# Reshaping a nanobody loop against a Synchytrium ACB domain protein

A tyrosine sits on a helix of the target, the last of a run of closely spaced aromatic residues. The target is an ACB domain-containing protein from Synchytrium, and the starting binder was a 126-residue nanobody that reached this tyrosine with its CDR3 loop. All structures and binding effects described here were computed, and none has been checked in the lab.

Target sequence: MCCKRLLVRSWIGQRTPSARSIHHIKCADFIQRAPKEPAPGFKPLSNAQRLEFYAAYKQGTIGKNTTDKPGMFNLEGRYKWDAWTQLGDMTPEAAMQKYVDLAIPFLKQFAGMSDEDLDKYISTFKPESRQDEVKKLIAELKEFAATL

Starting nanobody: QVQLVESGGGLVQAGGSLRLSCAVSGRTSSLDAVGWFRQAPGKEREFVAGITLGDGRTYVADSAKGRFTISRDNAKNSVYLQMDSLKPEDTALYYCAARSWLFDDDLSRDEYYSYWGQGTQVTVSS

Predicted starting complex, target first:
């Protein structure tokens, strides 16, 4: 979780994060942990959406892009760089809100799935020992998504 | 679905070498990294090394720096962990794991890896 590392990096033991900051950190943590494979009733993120999440995350955690553009043979890096750069002077606070707004419809898919569909989805993870971890994670995701 | 199969573990004497392999199959186009983790009896699972699948950047945990090297062979969809100068404290069950594209560049966070292998045992005798 980059939000966990951001919280750790910015957390000096003499201050408590605001309720809004904690909400954004939880949202980012859950979107990063969430399974992203397609399933019946579950729409995965498109490449364009992934770039929007990347850009909002970078702007929210670092701020305006001041890095050099990657070389022309690093296509993935150039797409990420362009998406981040296009946010311009967007404040870190506005970028984190944009991240949350992008995350809501994706995370709410878990709250909208029936227990039967969730069980089918969990059963696709391998090895089978992984399924217990995924089941717990999805229960947390479903509970969190219901608060949005 | 994504499946990972580790191989190459075994018994080796201290100072020896082993090469672990992780064969990755299934829907790999969504993956951005592969990591190696290990767990010794009674200890927490810990990050050993990781590699990004796009640009091939590598990360190695401090406990393994200078001794372990991670690499990939895209033609074989495989990731390798070369372990040199092995010590008894390297004895553990070694897991290969893969994660989907994420926004966090830190490869050491095991909670971000969605797909895991069964593990391969490495035992280093003194």
């Amino acid at each position: 979780m980059c939000c966990k590392r951001l919280l750790v990096r910015s957390w000096i033991g003499q201050r408590t994060p605001s309720a809004r900051s904690i909400h954004h950190i939880k949202c980012a943590d859950f979107i990063q942990r969430a399974p992203k494979e397609p399933a019946p009733g579950f729409k995965p993120l498109s490449n364009a959406q992934r770039l929007e999440f990347y850009a909002a995350y970078k702007q929210g955690t670092i701020g305006k892009n001041t890095t050099d553009k990657p070389g022309m043979f690093n296509l993935e890096g150039r797409y990420k760089w362009d998406a981040w750069t296009q946010l311009g002077d967007m404040t870190p606070e506005a970028a984190m809100q944009k991240y949350v707004d992008l995350a809501i419809p994706f995370l709410k898919q878990f709250a909208g799935m029936s227990d039967e569909d969730l069980d089918k989805y969990i059963s696709t993870f391998k090895p089978e020992s992984r399924q217990d971890e995924v089941k717990k994670l999805i229960a947390e995701l479903k509970e969190f998504a219901a608060t949005l | 679905q994504v499946q990972l199969v580790e191989s190459g573990g075994g018994l080796v004497q201290a100072g020896g070498s082993l090469r672990l392999s992780c064969a990755v199959s299934g829907r790999t186009s969504s993956l951005d990294a592969v990591g190696w983790f290990r767990q010794a009896p009674g200890k927490e699972r810990e990050f050993v090394a990781g590699i990004t699948l796009g640009d091939g950047r590598t990360y190695v945990a401090d406990s393994a720096k200078g001794r372990f090297t991670i690499s990939r062979d895209n033609a074989k969809n495989s990731v390798y962990l070369q372990m040199d100068s092995l010590k008894p404290e390297d004895t553990a069950l070694y897991y290969c794991a893969a994660r989907s594209w994420l926004f966090d560049d830190d490869l050491s966070r095991d909670e971000y890896y969605s797909y895991w292998g069964q593990g391969t045992q490495v035992t280093v005798s003194s």

Residues are numbered sequentially along each chain, without an antibody numbering scheme. The tyrosine is the target's Y57, which joined F53 and Y54 in contacting the nanobody's F103. The surrounding target surface is rich in polar and charged residues, including Q32, R33, K36, E37, R50 and R130.

Each mutant was built on and compared with the reference, meaning the best design up to that point. All substitutions were in the nanobody's CDR3.

## 1. S114D

The nanobody's S114 made a backbone hydrogen bond to the target's R130. Replacing it with aspartate was predicted to boost binding, and this mutant became the reference.

D114 lay against K36, on a target loop, and formed a salt bridge with it. That charge pairing, which a neutral serine cannot offer, probably accounted for the gain.

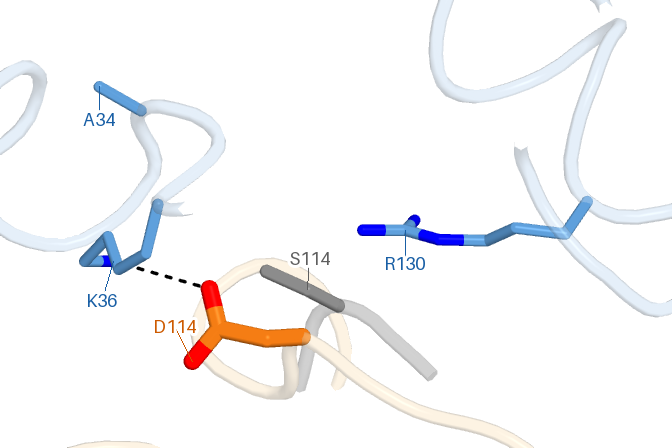
S114D beside target residues A34, K36 and R130, with the old side chain in gray, the new one in orange and the target's residues in blue. The close-ups each come from a single predicted structure, whose polar contacts are dashed; a bond that most other predictions lack is treated as absent in the text.

## 2. F103V

In the reference, F103 rested against the target's Q32, Y57 and Y99. With valine there, computed binding was about the same, so the reference stayed as it was.

V103 still touched Q32 and Y57 but fell short of Y99. A smaller hydrophobic side chain apparently sufficed.

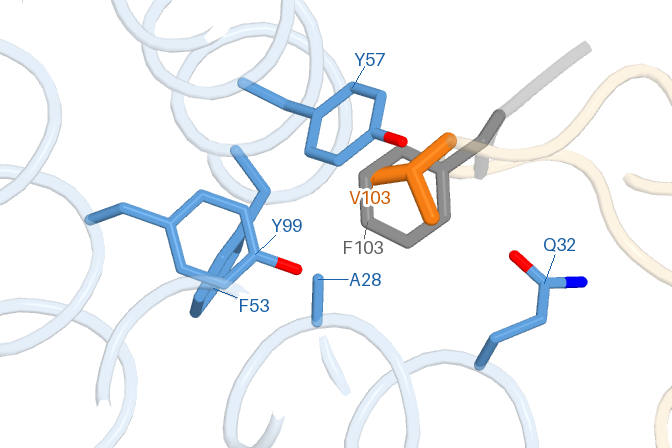
F103V with target residues Q32, F53, Y57 and Y99.

## 3. Y112F

Y112 hydrogen-bonded to the target's D29 and leaned on Q32 and R33, all in one helix. The phenylalanine mutant was less likely to bind, by the model.

F112 kept only the Q32 contact. The nanobody shifted, and its D114 traded the salt bridge with the target's K36 for one with R130. Since phenylalanine lacks only the hydroxyl, the bond to D29 probably helped hold the nanobody in position.

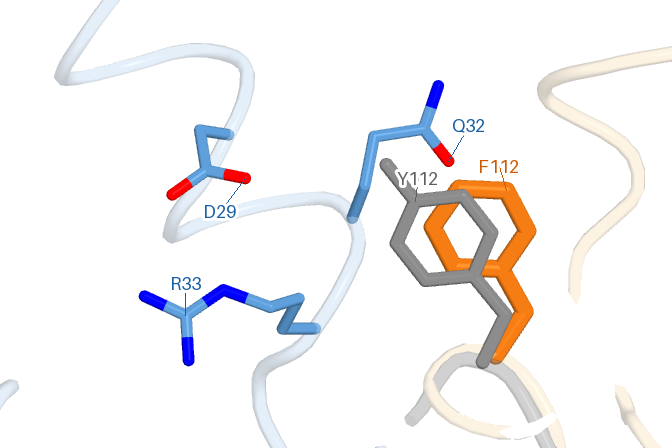
Y112F with target residues D29, Q32 and R33.

## 4. Y115A

Y115 lay against the target's E37 and hydrogen-bonded to it. Computed binding went down when it was trimmed to alanine.

A115 made no consistent contact with the target, and neighboring D114 lost its salt bridge to K36. The tyrosine may both grip this target loop and keep the aspartate lined up with it.

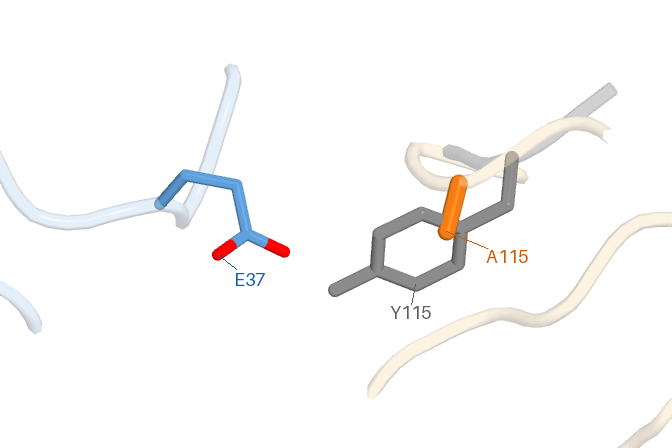
Y115A with target residue E37.

## 5. W101Y

W101 touched the target's R50, L51, E76 and K80, with a hydrogen bond to E76 and a backbone one to R50. Tyrosine in its place was predicted to diminish binding.

Y101 retained only contact with R50. The nanobody's S100 now met the target's K36, but F103 came away from Y57 and Y99. The smaller ring seems unable to cover the same surface or support the loop as tryptophan did.

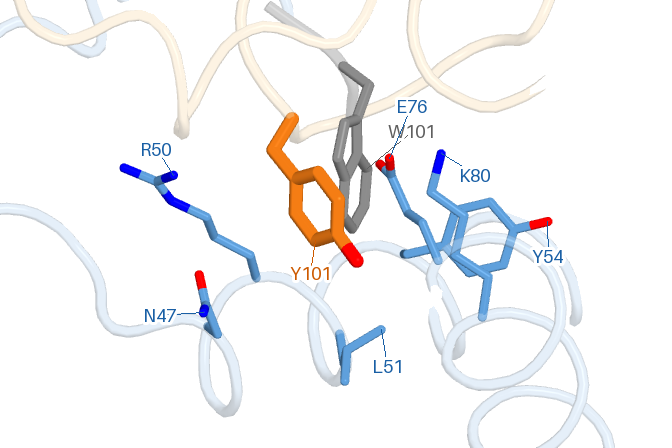
W101Y with target residues R50, L51, E76 and K80.

## 6. Y112E

Glutamate replaced the tyrosine that bonded to the target's D29 and rested on Q32 and R33. Computed binding fell sharply.

E112 only grazed Q32, the binding pose moved, and the nanobody's R109 lost its salt bridge to D29. Besides removing the ring, this substitution put a negative charge where D29 had found a hydrogen-bond donor, probably adding repulsion.

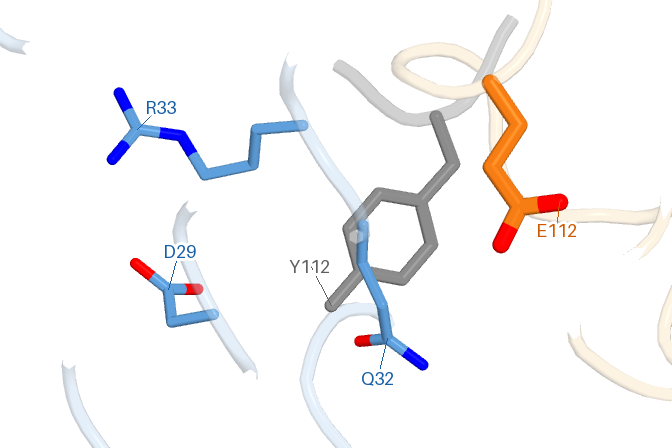
Y112E with target residues D29, Q32 and R33.

## 7. E111S

E111 touched the target's R33 without forming a salt bridge. The serine mutant was more likely to bind, by the model, and became the reference, carrying E111S+S114D.

S111 kept the R33 contact, and the nanobody's S100 gained one with the target's K36. These contacts do not fully explain the gain, though a small neutral residue may have let the loop settle better than an unpaired glutamate did.

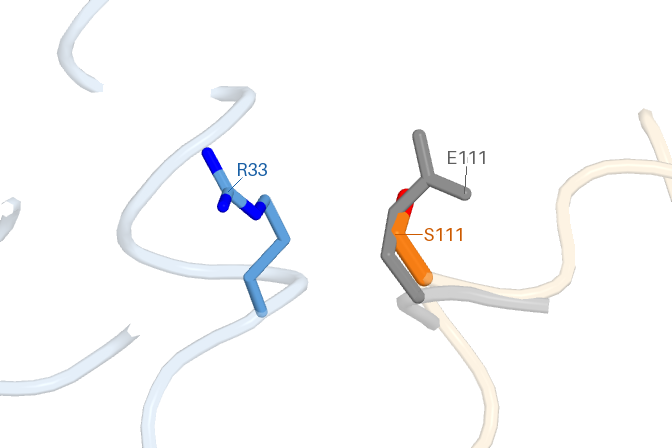
E111S with target residue R33.

## 8. Y112S

Y112, still in contact with the target's D29, Q32 and R33, was changed to serine. This was predicted to diminish binding severely.

S112 hardly reached Q32, and the nanobody shifted. Its Q1, S100 and L102 lost their contacts with the target's E37, K36 and Q32, respectively. A hydroxyl alone was apparently not enough without a ring to carry it to D29 and cover the helix.

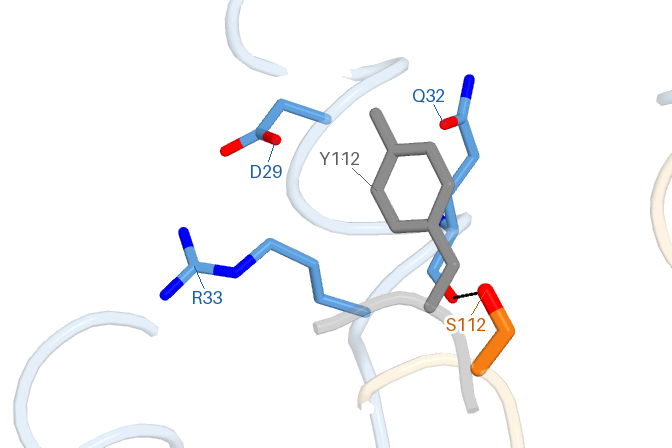
Y112S with target residues D29, Q32 and R33.

## 9. L102S+D114Y

L102 rested on the target's Q32, while D114 paired with K36 and made a backbone hydrogen bond to R130. With serine at 102 and tyrosine at 114, the nanobody was far less likely to bind, by the model.

S102 merely brushed Q32 and K80. Y114 gave up K36 and R130 for the target's hydrophobic P35, F125 and V134. The nanobody's W101 gained F53 but lost L51 and its bond to E76. The missing salt bridge plausibly contributed, although the effects of the two substitutions cannot be separated.

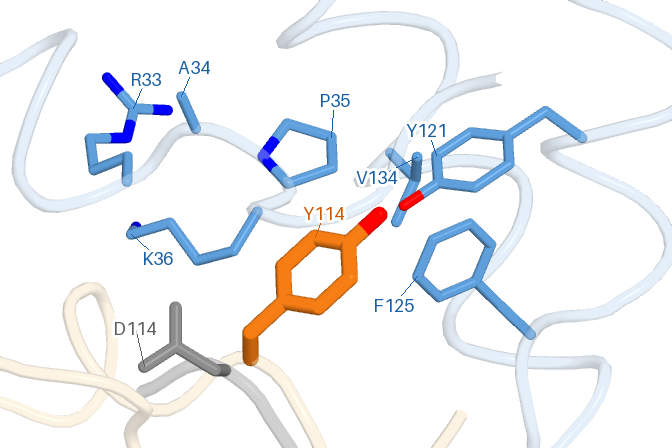
D114Y with target residues including P35, K36, F125 and V134.

## 10. L102H+S111E

This mutant put histidine in place of L102, which touched the target's Q32, and restored glutamate at S111, which touched R33. Computed binding dropped steeply.

H102 skimmed Q32 and K80, and E111 stayed against R33. The pose changed: W101 moved toward the target's K36 and L45, losing L51 and its bond to E76, and S100 left K36. Glutamate at 111 had already fared worse than serine, so histidine cannot take all the blame.

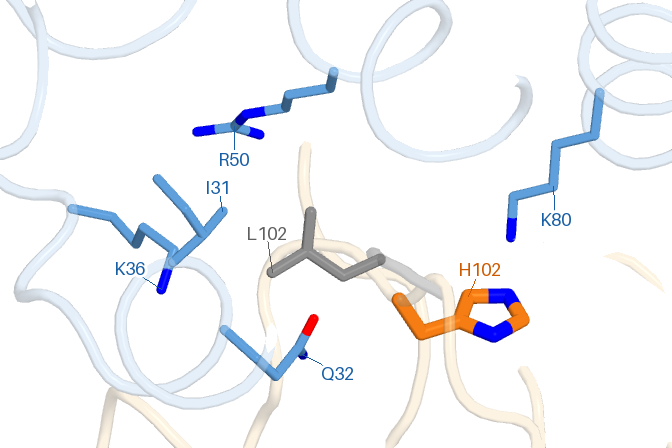
L102H with target residues I31, Q32, K36, R50 and K80.

## 11. W101R

Arginine replaced the tryptophan that spanned the target's R50, L51, E76 and K80. The substitution was predicted to diminish binding.

R101 formed a salt bridge with E76 and a backbone hydrogen bond to R50, but lost the broad contact of the ring. The nanobody's F103 slid from the target's Y57 and Y99 toward R50 and L51. Both replacements for W101 displaced F103, suggesting that tryptophan's shape mattered more than an added charge pair.

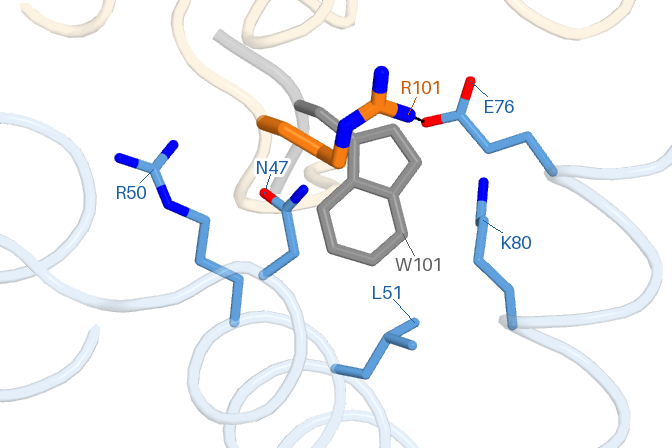
W101R with target residues R50, L51, E76 and K80.

## 12. L102M

L102, lying against the target's Q32, was exchanged for the longer, more flexible methionine. Computed binding went down.

M102 actually touched more of the target, reaching I31, Q32 and R50 and making a backbone hydrogen bond to K80. However, the nanobody's Q1 lost E37, and D114 lost its backbone bond to R130. Accommodating methionine may have cost more elsewhere than it earned locally.

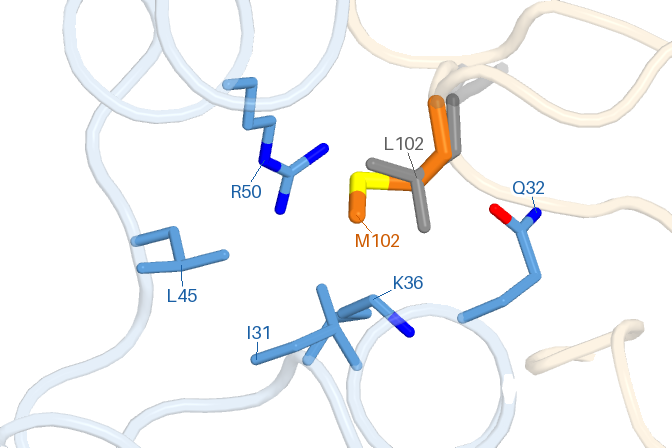
L102M with target residues including I31, Q32 and R50.

## 13. S100N+L102R

S100 touched the target's K36 and L102 touched Q32. Changing them to asparagine and arginine made the nanobody much less likely to bind, by the model.

No reliable binding arrangement emerged, so there were no new contacts to interpret. Crowding at 100 or a positive charge near the target's K36 and R50 could each have been responsible.

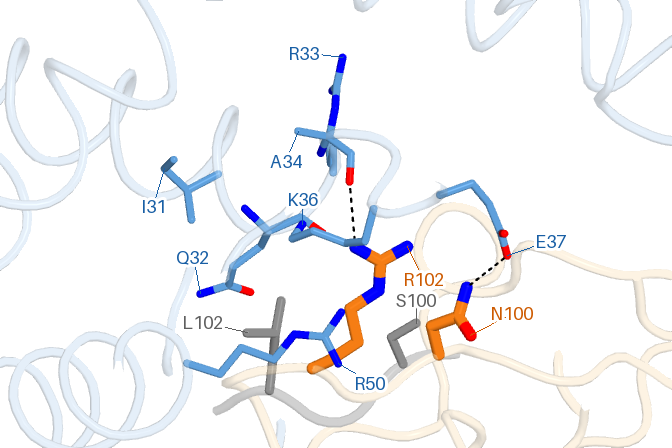
S100N+L102R with target residues including Q32, K36 and R50.

## 14. L102G

Glycine removed the side chain with which L102 touched the target's Q32. Computed binding was essentially unchanged, and the reference was retained.

G102 made only glancing contact with Q32, Y54 and K80, while neighboring F103 gained a backbone hydrogen bond to Q32. Glycine's flexibility may have allowed that bond, offsetting the loss of leucine.

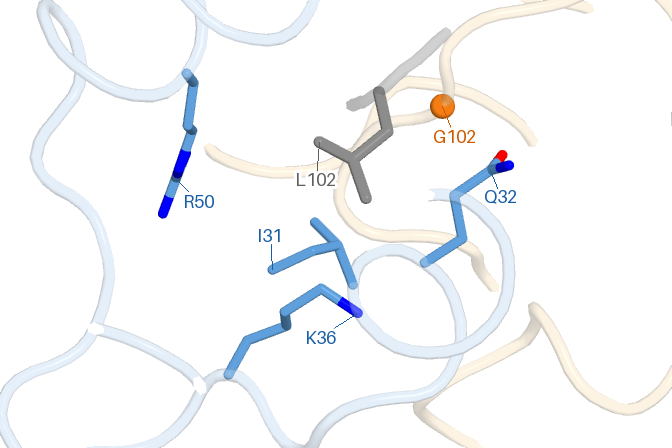
L102G with target residues I31, Q32, K36 and R50.

## 15. D114S

D114, with its salt bridge to the target's K36 and backbone bond to R130, was returned to serine. The reversal was predicted to diminish binding.

S114 kept the R130 bond but lost K36, and a new salt bridge between the nanobody's D105 and the target's K58 did not compensate. This mirrored the first mutant and supported a role for negative charge beside K36.

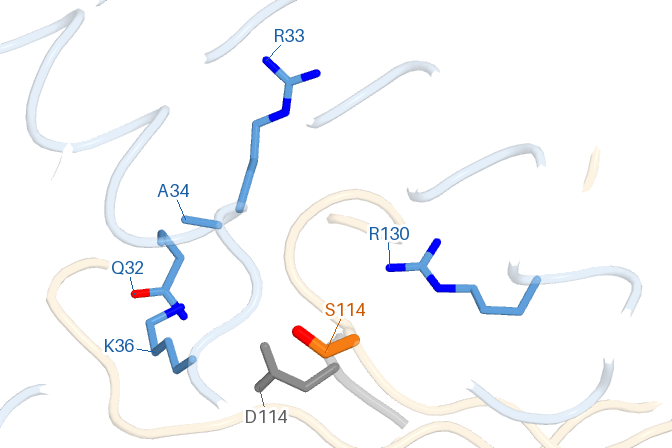
D114S with target residues including K36 and R130.

## 16. S100G+D114G

Both S100 and D114 contacted the target's K36, and D114 also bonded to R130 through its backbone. With both changed to glycine, computed binding plunged.

The model could not place the nanobody with confidence. Removing both side chains from K36 while loosening the loop is a plausible cause, but neither glycine was tested alone.

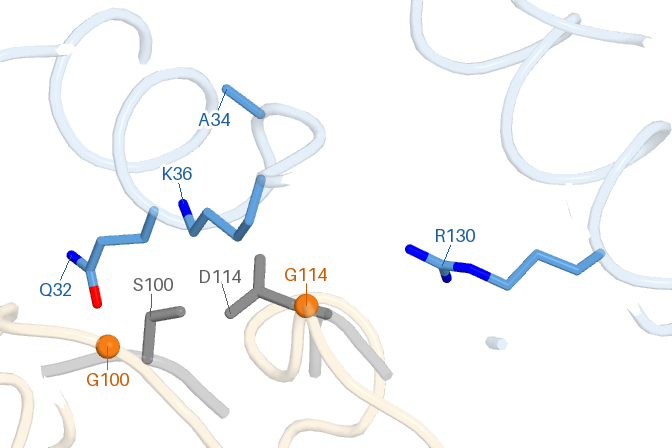
S100G+D114G with target residues Q32, A34, K36 and R130.

## 17. S100A+L102G

Alanine replaced S100, beside the target's K36, and glycine replaced L102, beside Q32. Together they were predicted to boost binding, and both were carried into the new reference.

A100 kept the K36 contact, while G102 only brushed Q32 and K80. The nanobody's F103 gained a backbone hydrogen bond to Q32 and D104 bonded to Y57, although W101 let go of E76 and K80. Because L102G alone was neutral, alanine appears to have made the difference, at least alongside glycine. Its methyl group may suit the hydrocarbon stem of K36.

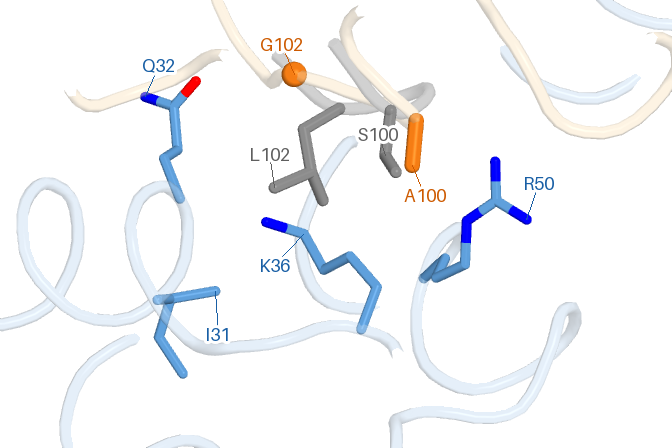
S100A+L102G with target residues I31, Q32, K36 and R50.

## 18. Y112D

In the new reference, Y112 hydrogen-bonded to the target's D29 and lay along D29, Q32 and R33. The aspartate mutant was far less likely to bind, by the model.

No dependable pose was found. Like glutamate, aspartate probably combined loss of the ring with repulsion from D29.

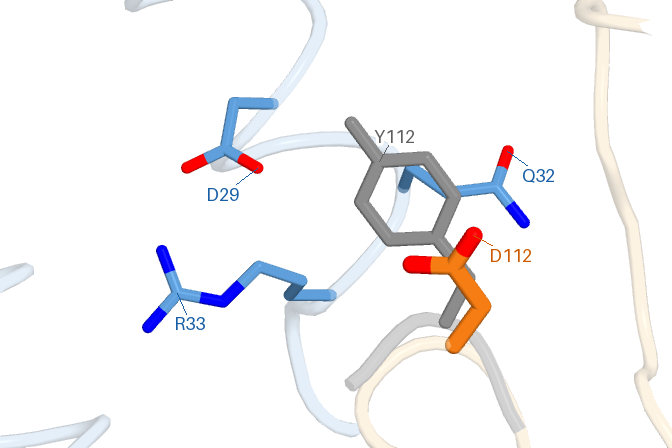
Y112D with target residues D29, Q32 and R33.

## What this target wants from a binder

The best design was mutant 17, carrying S100A+L102G+E111S+S114D. Its interface was modeled with confidence, and it was predicted to bind far better than the starting nanobody.

Final nanobody: QVQLVESGGGLVQAGGSLRLSCAVSGRTSSLDAVGWFRQAPGKEREFVAGITLGDGRTYVADSAKGRFTISRDNAKNSVYLQMDSLKPEDTALYYCAARAWGFDDDLSRDSYYDYWGQGTQVTVSS

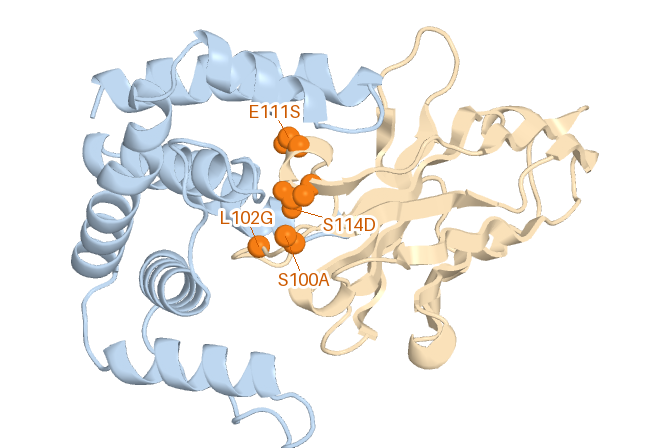
The whole final complex, with the target in pale blue, the nanobody in pale orange and side chains that differ from the start as orange spheres.

The predictions favor a binder with tyrosine at 112, its ring against the target's Q32 and R33 and its hydroxyl bonded to D29. They favor tryptophan at 101, which finally lay against the target's I31, K36, L45 and R50. Position 103 seems to need only a hydrophobic side chain facing the aromatic patch around Y57, since valine did about as well as phenylalanine.

Along the target's K36 and E37 loop, the predictions favor aspartate at 114 to pair with the lysine and tyrosine at 115 to bond with the glutamate. Elsewhere they favor small residues: serine at 111, and alanine at 100 together with glycine at 102.

The changes to avoid, by the model, are replacing W101, Y112 or Y115, especially with an acidic or small residue at 112, and removing the charge at 114. Longer side chains at 102 also fared poorly. Extra contacts at one position did not help when the rest of the loop lost its fit.